# A minibinder against thioredoxin from Acidimicrobiia

We start with a 65-residue minibinder, a loop followed by two helices, that lays its first helix across a thioredoxin from Acidimicrobiia. Every structure and binding outcome here is a computed prediction, not a measurement.

Target sequence: MTTRPHPTTDARFAFDVLRADQPVVVDFYADWCRSCQLLDPVLDELAADWGDRIRVVKLDVEANPHTAERYGVKGIPTLILFEAGEERDRMVNVIRRQAIEDRLGTLVP

Starting binder: DPEEEFDDEALDAEDWWNSYEFNLRRFRRLRRRGRLSGERARELRRRIRRYKAMYLRALREARRR

Predicted starting complex, target first:
Amino acid sequence: MTTRPHPTTDARFAFDVLRADQPVVVDFYADWCRSCQLLDPVLDELAADWGDRIRVVKLDVEANPHTAERYGVKGIPTLILFEAGEERDRMVNVIRRQAIEDRLGTLVP
Amino acid sequence: DPEEEFDDEALDAEDWWNSYEFNLRRFRRLRRRGRLSGERARELRRRIRRYKAMYLRALREARRR
Repeated sequence: MTTRPHPTTDARFAFDVLRADQPVVVDFYADWCRSCQLLDPVLDELAADWGDRIRVVKLDVEANPHTAERYGVKGIPTLILFEAGEERDRMVNVIRRQAIEDRLGTLVP
Repeated sequence: DPEEEFDDEALDAEDWWNSYEFNLRRFRRLRRRGRLSGERARELRRRIRRYKAMYLRALREARRR
């Protein structure tokens, strides 16, 4: 019915993201990060509009620091696009809907 | 170069603060757990210093307006 961003963890990341059958956008965030909070409603809208075409996943970097370290996340918020288990692109400090759609439109038809 | 790692056309002070705080918290966590070694410590300290400098620069620019 309503597709929403899906929370993940260090332990579930491979299942939720790397093994997904569709492209996955992962939001690396923290609760204290105001720019991350501004991105939340944008990702809610995108997840609802994308449905099953693109999965939106969220990772709290305070509770789950290992994945952020593994992928070399150096700032937040960071959005990383995964496809078939591989990182295809990343957007750091991009919180505007149009900028996200423009960037993803060149990578995910 | 910290600007090469960021895709937003212009970062404001809050953007730099968020990334500065993220790296500072990461540094503290690793040190507390005994996982902060020579090269990792130097890299994180360098990143923290640069992001703080960029934050302070952005604050000065915002105040001029």

At the center, binder F22 rests against target W32, V61 and the loop from V73 to I76. On one side, binder D15 and N18 hydrogen bond to target S35, and the opening loop runs along target V92 and N93. On the other, binder R29 pairs with target E62. From the second helix, binder R47 reaches target K74.

Each trial is compared with the reference, the best design so far.

## Around target C33 and S35

Our first trial changes E to D at position 9 and N to E at position 18, and is predicted to destabilize the complex strongly. Binder E9 has no steady contact to lose, while N18 sits against target C33 and bonds to S35. A longer side chain may fit poorly there, but the mutant has no reliable pose to inspect.

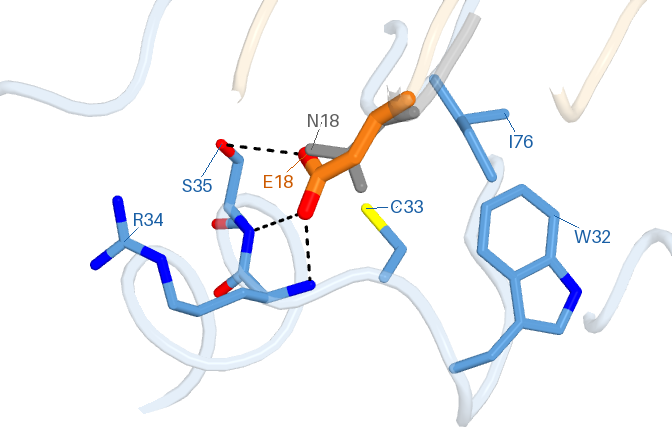
N to E at position 18 near target C33, R34 and S35, with the old side chain gray, the new one orange and target residues blue. Dashes in these pictures mark polar contacts in a single prediction; the text follows the consensus of the predictions, so the two can differ.

Next come N to D at position 18 and R to M at position 26. The predicted effect is strongly positive, and this design becomes the reference. Binder D18 stays against target C33 and now hydrogen bonds to the backbone of R34 and S35. A short carboxylate is a natural partner for backbone NH groups, which may explain the gain. Position 26 only grazes target E69 and V73 before and after, though its share cannot be separated.

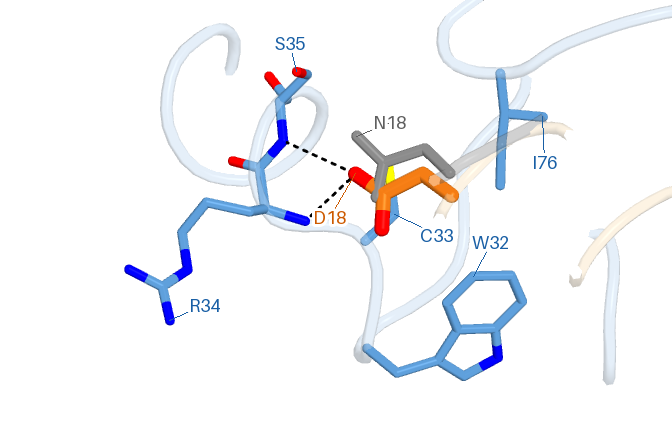
N to D at position 18, with target C33, R34 and S35.

## The flanks of the interface

Changing D to G at position 7 and R to T at position 47 is computed to be highly unfavorable. In the reference, binder D7 touches target M91 and V94, hydrogen bonds to the V92 backbone and forms a salt bridge with R103. Glycine gives up nearly all of this, and threonine hardly reaches target K74. Either loss could matter.

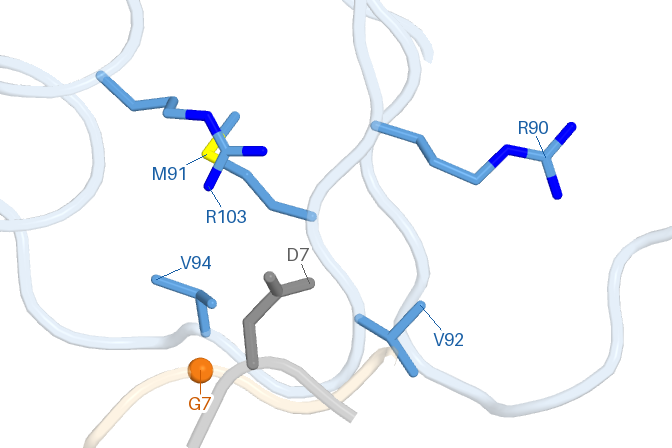
D to G at position 7, with target M91, V92, V94 and R103.

With E to M at position 21 and R to H at position 33, the predicted effect is neutral, so the reference stays. Methionine lies against target W32 as glutamate does, suggesting that this contact needs no charge. Histidine drops the salt bridge to target E69 at no evident net cost.

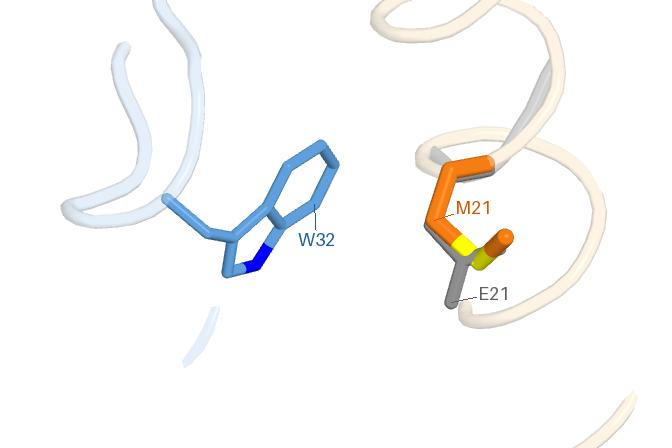
E to M at position 21, beside target W32.

## Across from target K74 and E69

Now we take L to N at position 30 and R to I at position 47, a pair predicted to destabilize the complex greatly. Asparagine largely loses the leucine's contact with target E69. Isoleucine still touches target K74 and removes a pairing of positive charges, but any relief is apparently outweighed. Farther off, binder D7 loses its backbone-to-backbone bond with target V92.

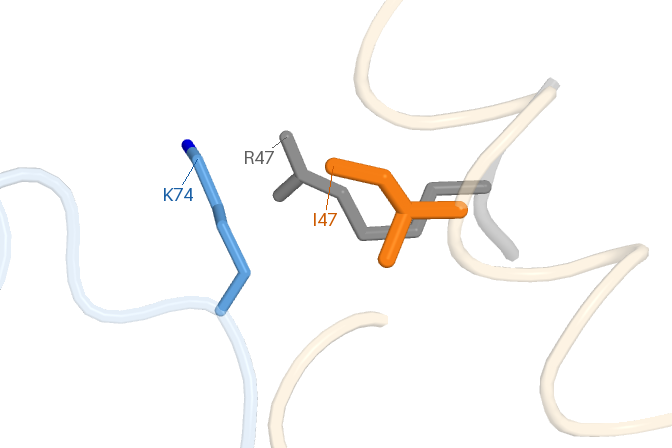
R to I at position 47, beside target K74.

For R to P at position 29 with R to S at position 47, the predicted effect is strongly negative. Binder R29 lies on target P65 and pairs with E69 in the reference. Proline cannot make that salt bridge and tends to break helices, while serine offers little reach toward target K74. No dependable pose emerges to test these explanations.

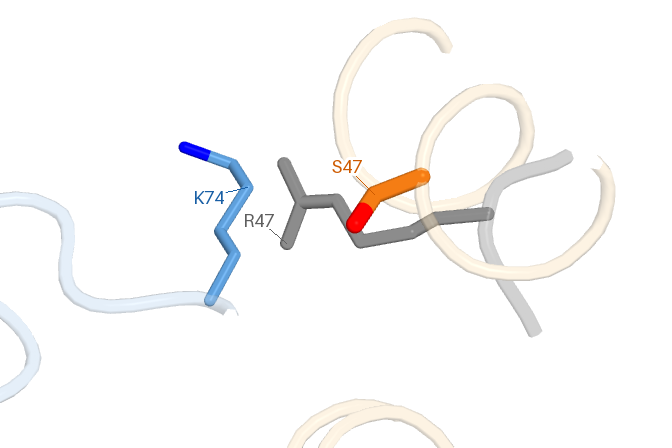
R to S at position 47, with target K74.

The next trial, E to V at position 43 and R to K at position 47, is computed to be very unfavorable. Binder E43 only brushes target K74, and valine makes no lasting contact. Lysine keeps both the positive charge and the packing on K74. These small contact changes do not explain so large a drop.

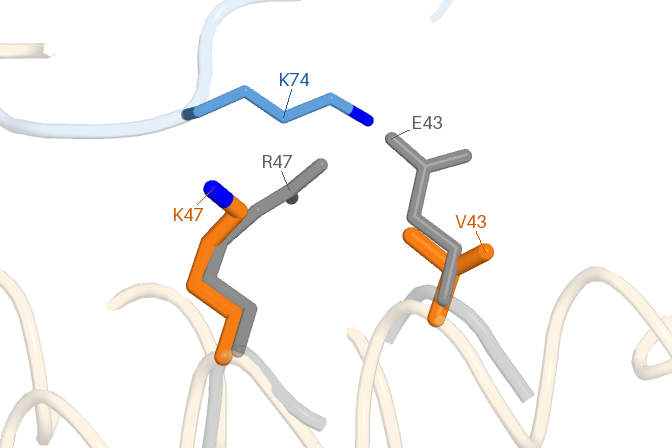
R to K at position 47 and E to V at position 43, near target K74.

## Along the first helix and its leading loop

Mutating E to Q at position 14 and R to K at position 29 is predicted to leave stability about unchanged, and neither is kept. Glutamine stays against target R34 without the salt bridge. Lysine remains on target P65 and switches its charge pairing from E69 to E62, also bonding to that residue's backbone. Either acidic partner may suffice.

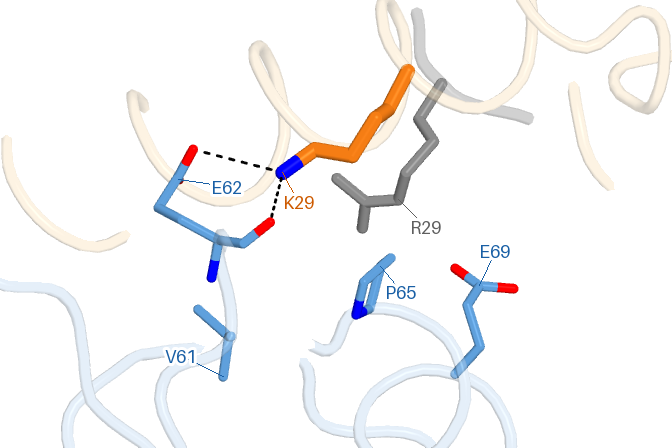
R to K at position 29, among target E62, P65 and E69.

F to I at position 22, together with R to T at position 33, is predicted to destabilize the complex. Isoleucine keeps target V61 and I76 and picks up W32 and E62, but leaves V73, K74 and G75. Threonine loses the salt bridge to target E69. Since histidine loses that bridge in a neutral trial, the missing aromatic ring is the likelier cause.

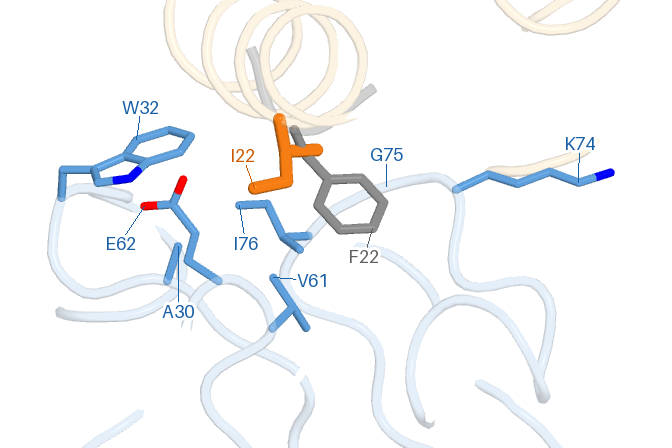
F to I at position 22, with target W32, V61, K74, G75 and I76.

When we change R to L at position 29 and Y to Q at position 51, the result is computed to be unfavorable. Leucine keeps the contact with target P65 but cannot pair with either nearby glutamate. Binder Q51 gains a hydrogen bond to the target K74 backbone, which may not repay the lost charge or the lost tyrosine.

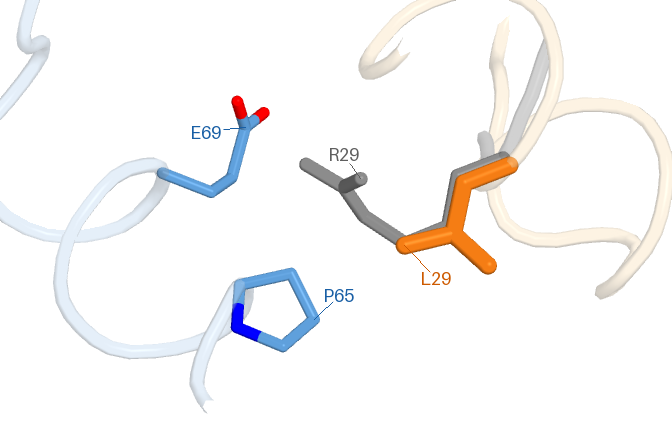
R to L at position 29, with target P65 and E69.

L to K at position 11 with R to K at position 29 has a large negative predicted effect. Binder K11 loses the leucine's contact with target N93, K29 pairs with target E62, and the pose shifts, taking binder F6 off target V92. Because K29 also appears in a neutral trial, suspicion falls on position 11, where leucine may help seat the loop.

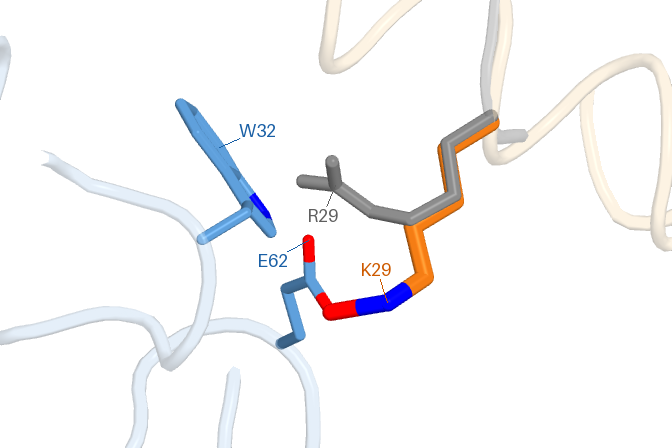
R to K at position 29, with the old binder laid onto the new pose near target W32 and E62.

## Facing target R34, S35 and N93

Here we change D to T at position 15 and D to N at position 18, which is predicted to destabilize the complex substantially. Threonine trades the hydrogen bond to target S35 for contact with N93. The restored asparagine bonds to S35 but no longer to the backbone of target R34 and S35. Removing both carboxylates probably leaves this patch poorly matched.

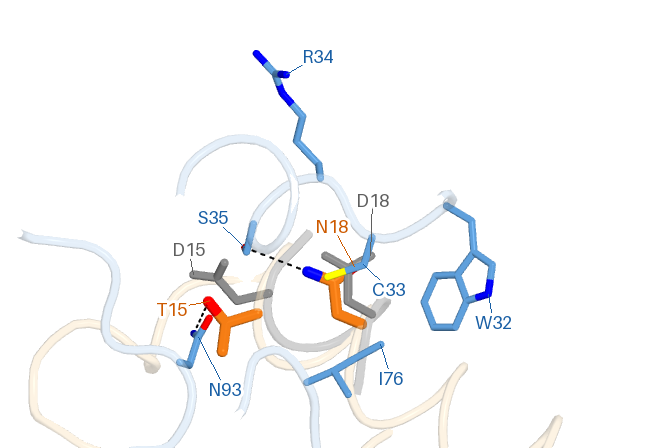
D to N at position 18 and D to T at position 15, near target R34, S35 and N93.

D to G at position 7, this time with S to N at position 19, is computed to be favorable and gives us a new reference. Binder N19 keeps the serine's bond to the target I76 backbone, and its longer amide also packs against G75 and bonds to N93. Glycine again sheds most of the aspartate's contacts. Those contacts therefore look dispensable here, which points to threonine 47 in the earlier glycine trial, although neither mutation is tested alone.

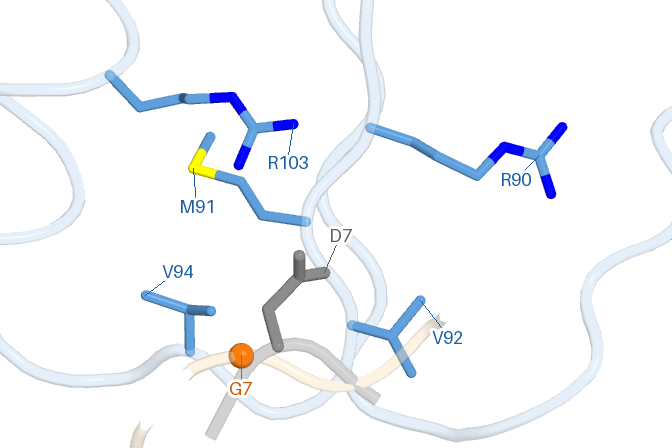
D to G at position 7, with target M91, V92, V94 and R103.

The predicted effect of D to E at position 15 and R to L at position 47 is sharply negative. In this reference, binder D15 both pairs with target R34 and bonds to S35. Glutamate has the same charge yet makes neither interaction, suggesting that length matters. Leucine still touches target K74, but may contribute to the loss.

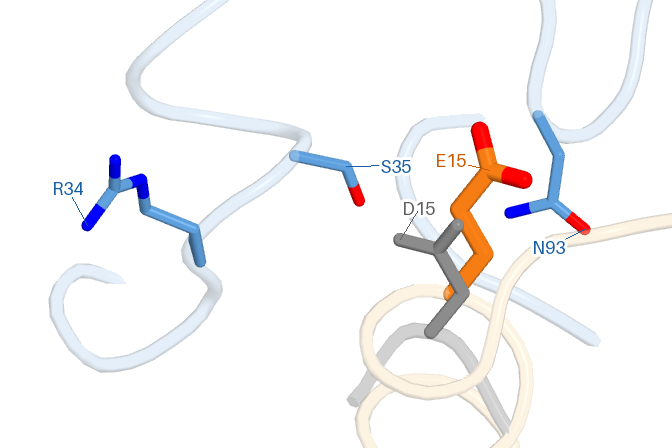
D to E at position 15, with target R34, S35 and N93.

E to P at position 14 and L to V at position 30 are together predicted to destabilize the complex severely. Proline loses the salt bridge and most of the contact with target R34, while the shorter valine scarcely reaches target E69. Glutamine at 14 also lacks that bridge in a neutral trial, so lost packing or a disturbed helix seems more plausible.

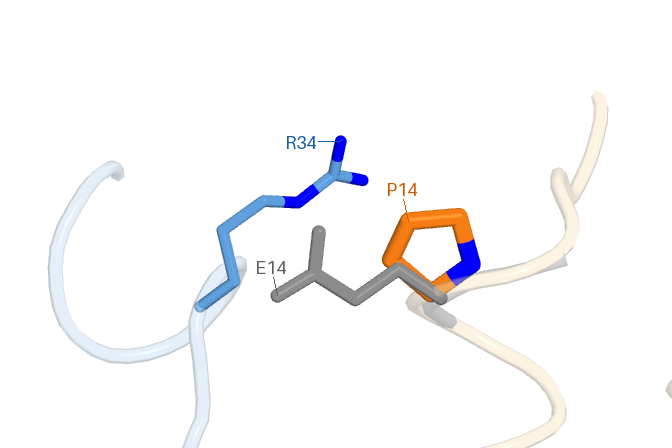
E to P at position 14, beside target R34.

We now try E to D at position 9 and D to E at position 18, and this is computed to be strongly unfavorable. Binder D9 gains a salt bridge with target R96. Binder E18 keeps the contact with target W32 and the bond to the R34 backbone, and adds packing on C33 and R34. The contacts do not account for the result, and since these mutations always appear together, we cannot blame either one.

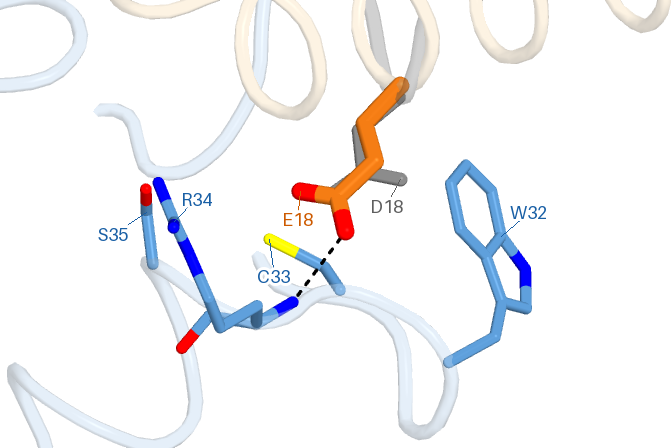
D to E at position 18, with target W32, C33, R34 and S35.

With D to V at position 15 and R to E at position 47, the predicted effect is heavily negative. Valine touches target N93 but abandons R34 and S35, and binder D12 also loses its salt bridge with R34. Glutamate at 47 might seem a natural partner for target K74, yet it makes no stable contact.

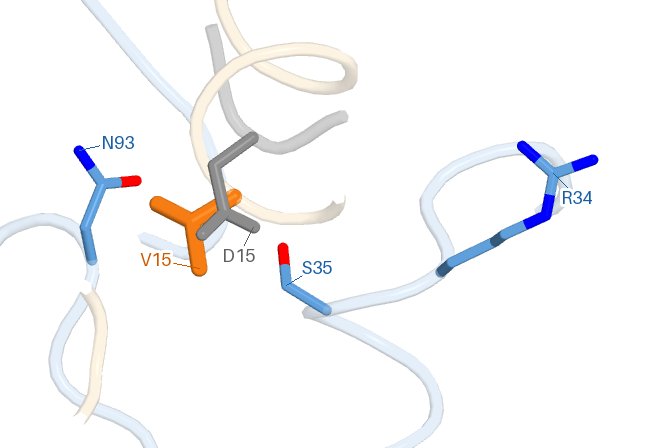
D to V at position 15, with target R34, S35 and N93.

## What this target wants from a binder

The best design carries D to G at position 7, N to D at 18, S to N at 19 and R to M at 26. It is computed to be far more favorable than the start, with a confidently modelled interface.

Final binder: DPEEEFGDEALDAEDWWDNYEFNLRMFRRLRRRGRLSGERARELRRRIRRYKAMYLRALREARRR

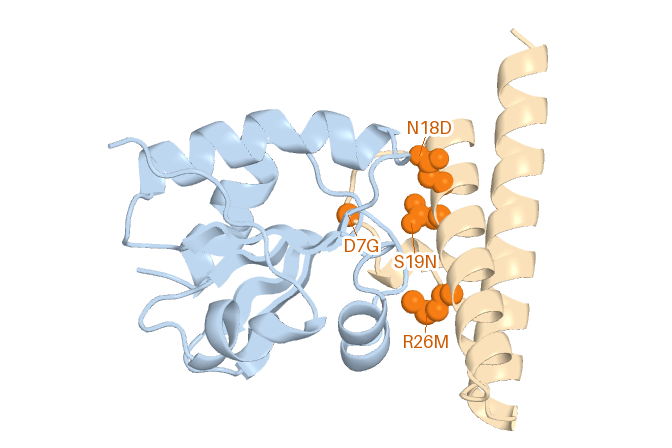
The final complex, with the target pale blue, the binder pale orange and side chains that differ from the start as orange spheres.

Because the mutations come in pairs, preferences at single positions remain inferences. The predictions favor short acidic side chains at binder positions 15 and 18, facing target R34 and S35. At the center they favor an aromatic ring at 22, against target V61 and V73 to I76, with asparagine at 19 linking target I76 and N93.

Toward target E62 and E69, they favor a positive side chain at binder position 29 and leucine at 30. Leucine at 11 appears to suit target N93. They also favor keeping binder R47 despite its like-charged neighbor, target K74, since every design replacing it is predicted to be far worse. Binder positions 7, 21 and 33 look more forgiving.

The changes to avoid, on these predictions, are lengthening or neutralizing the aspartates at 15 and 18, putting proline in the first helix, and giving up the packing at 11, 22 or 30.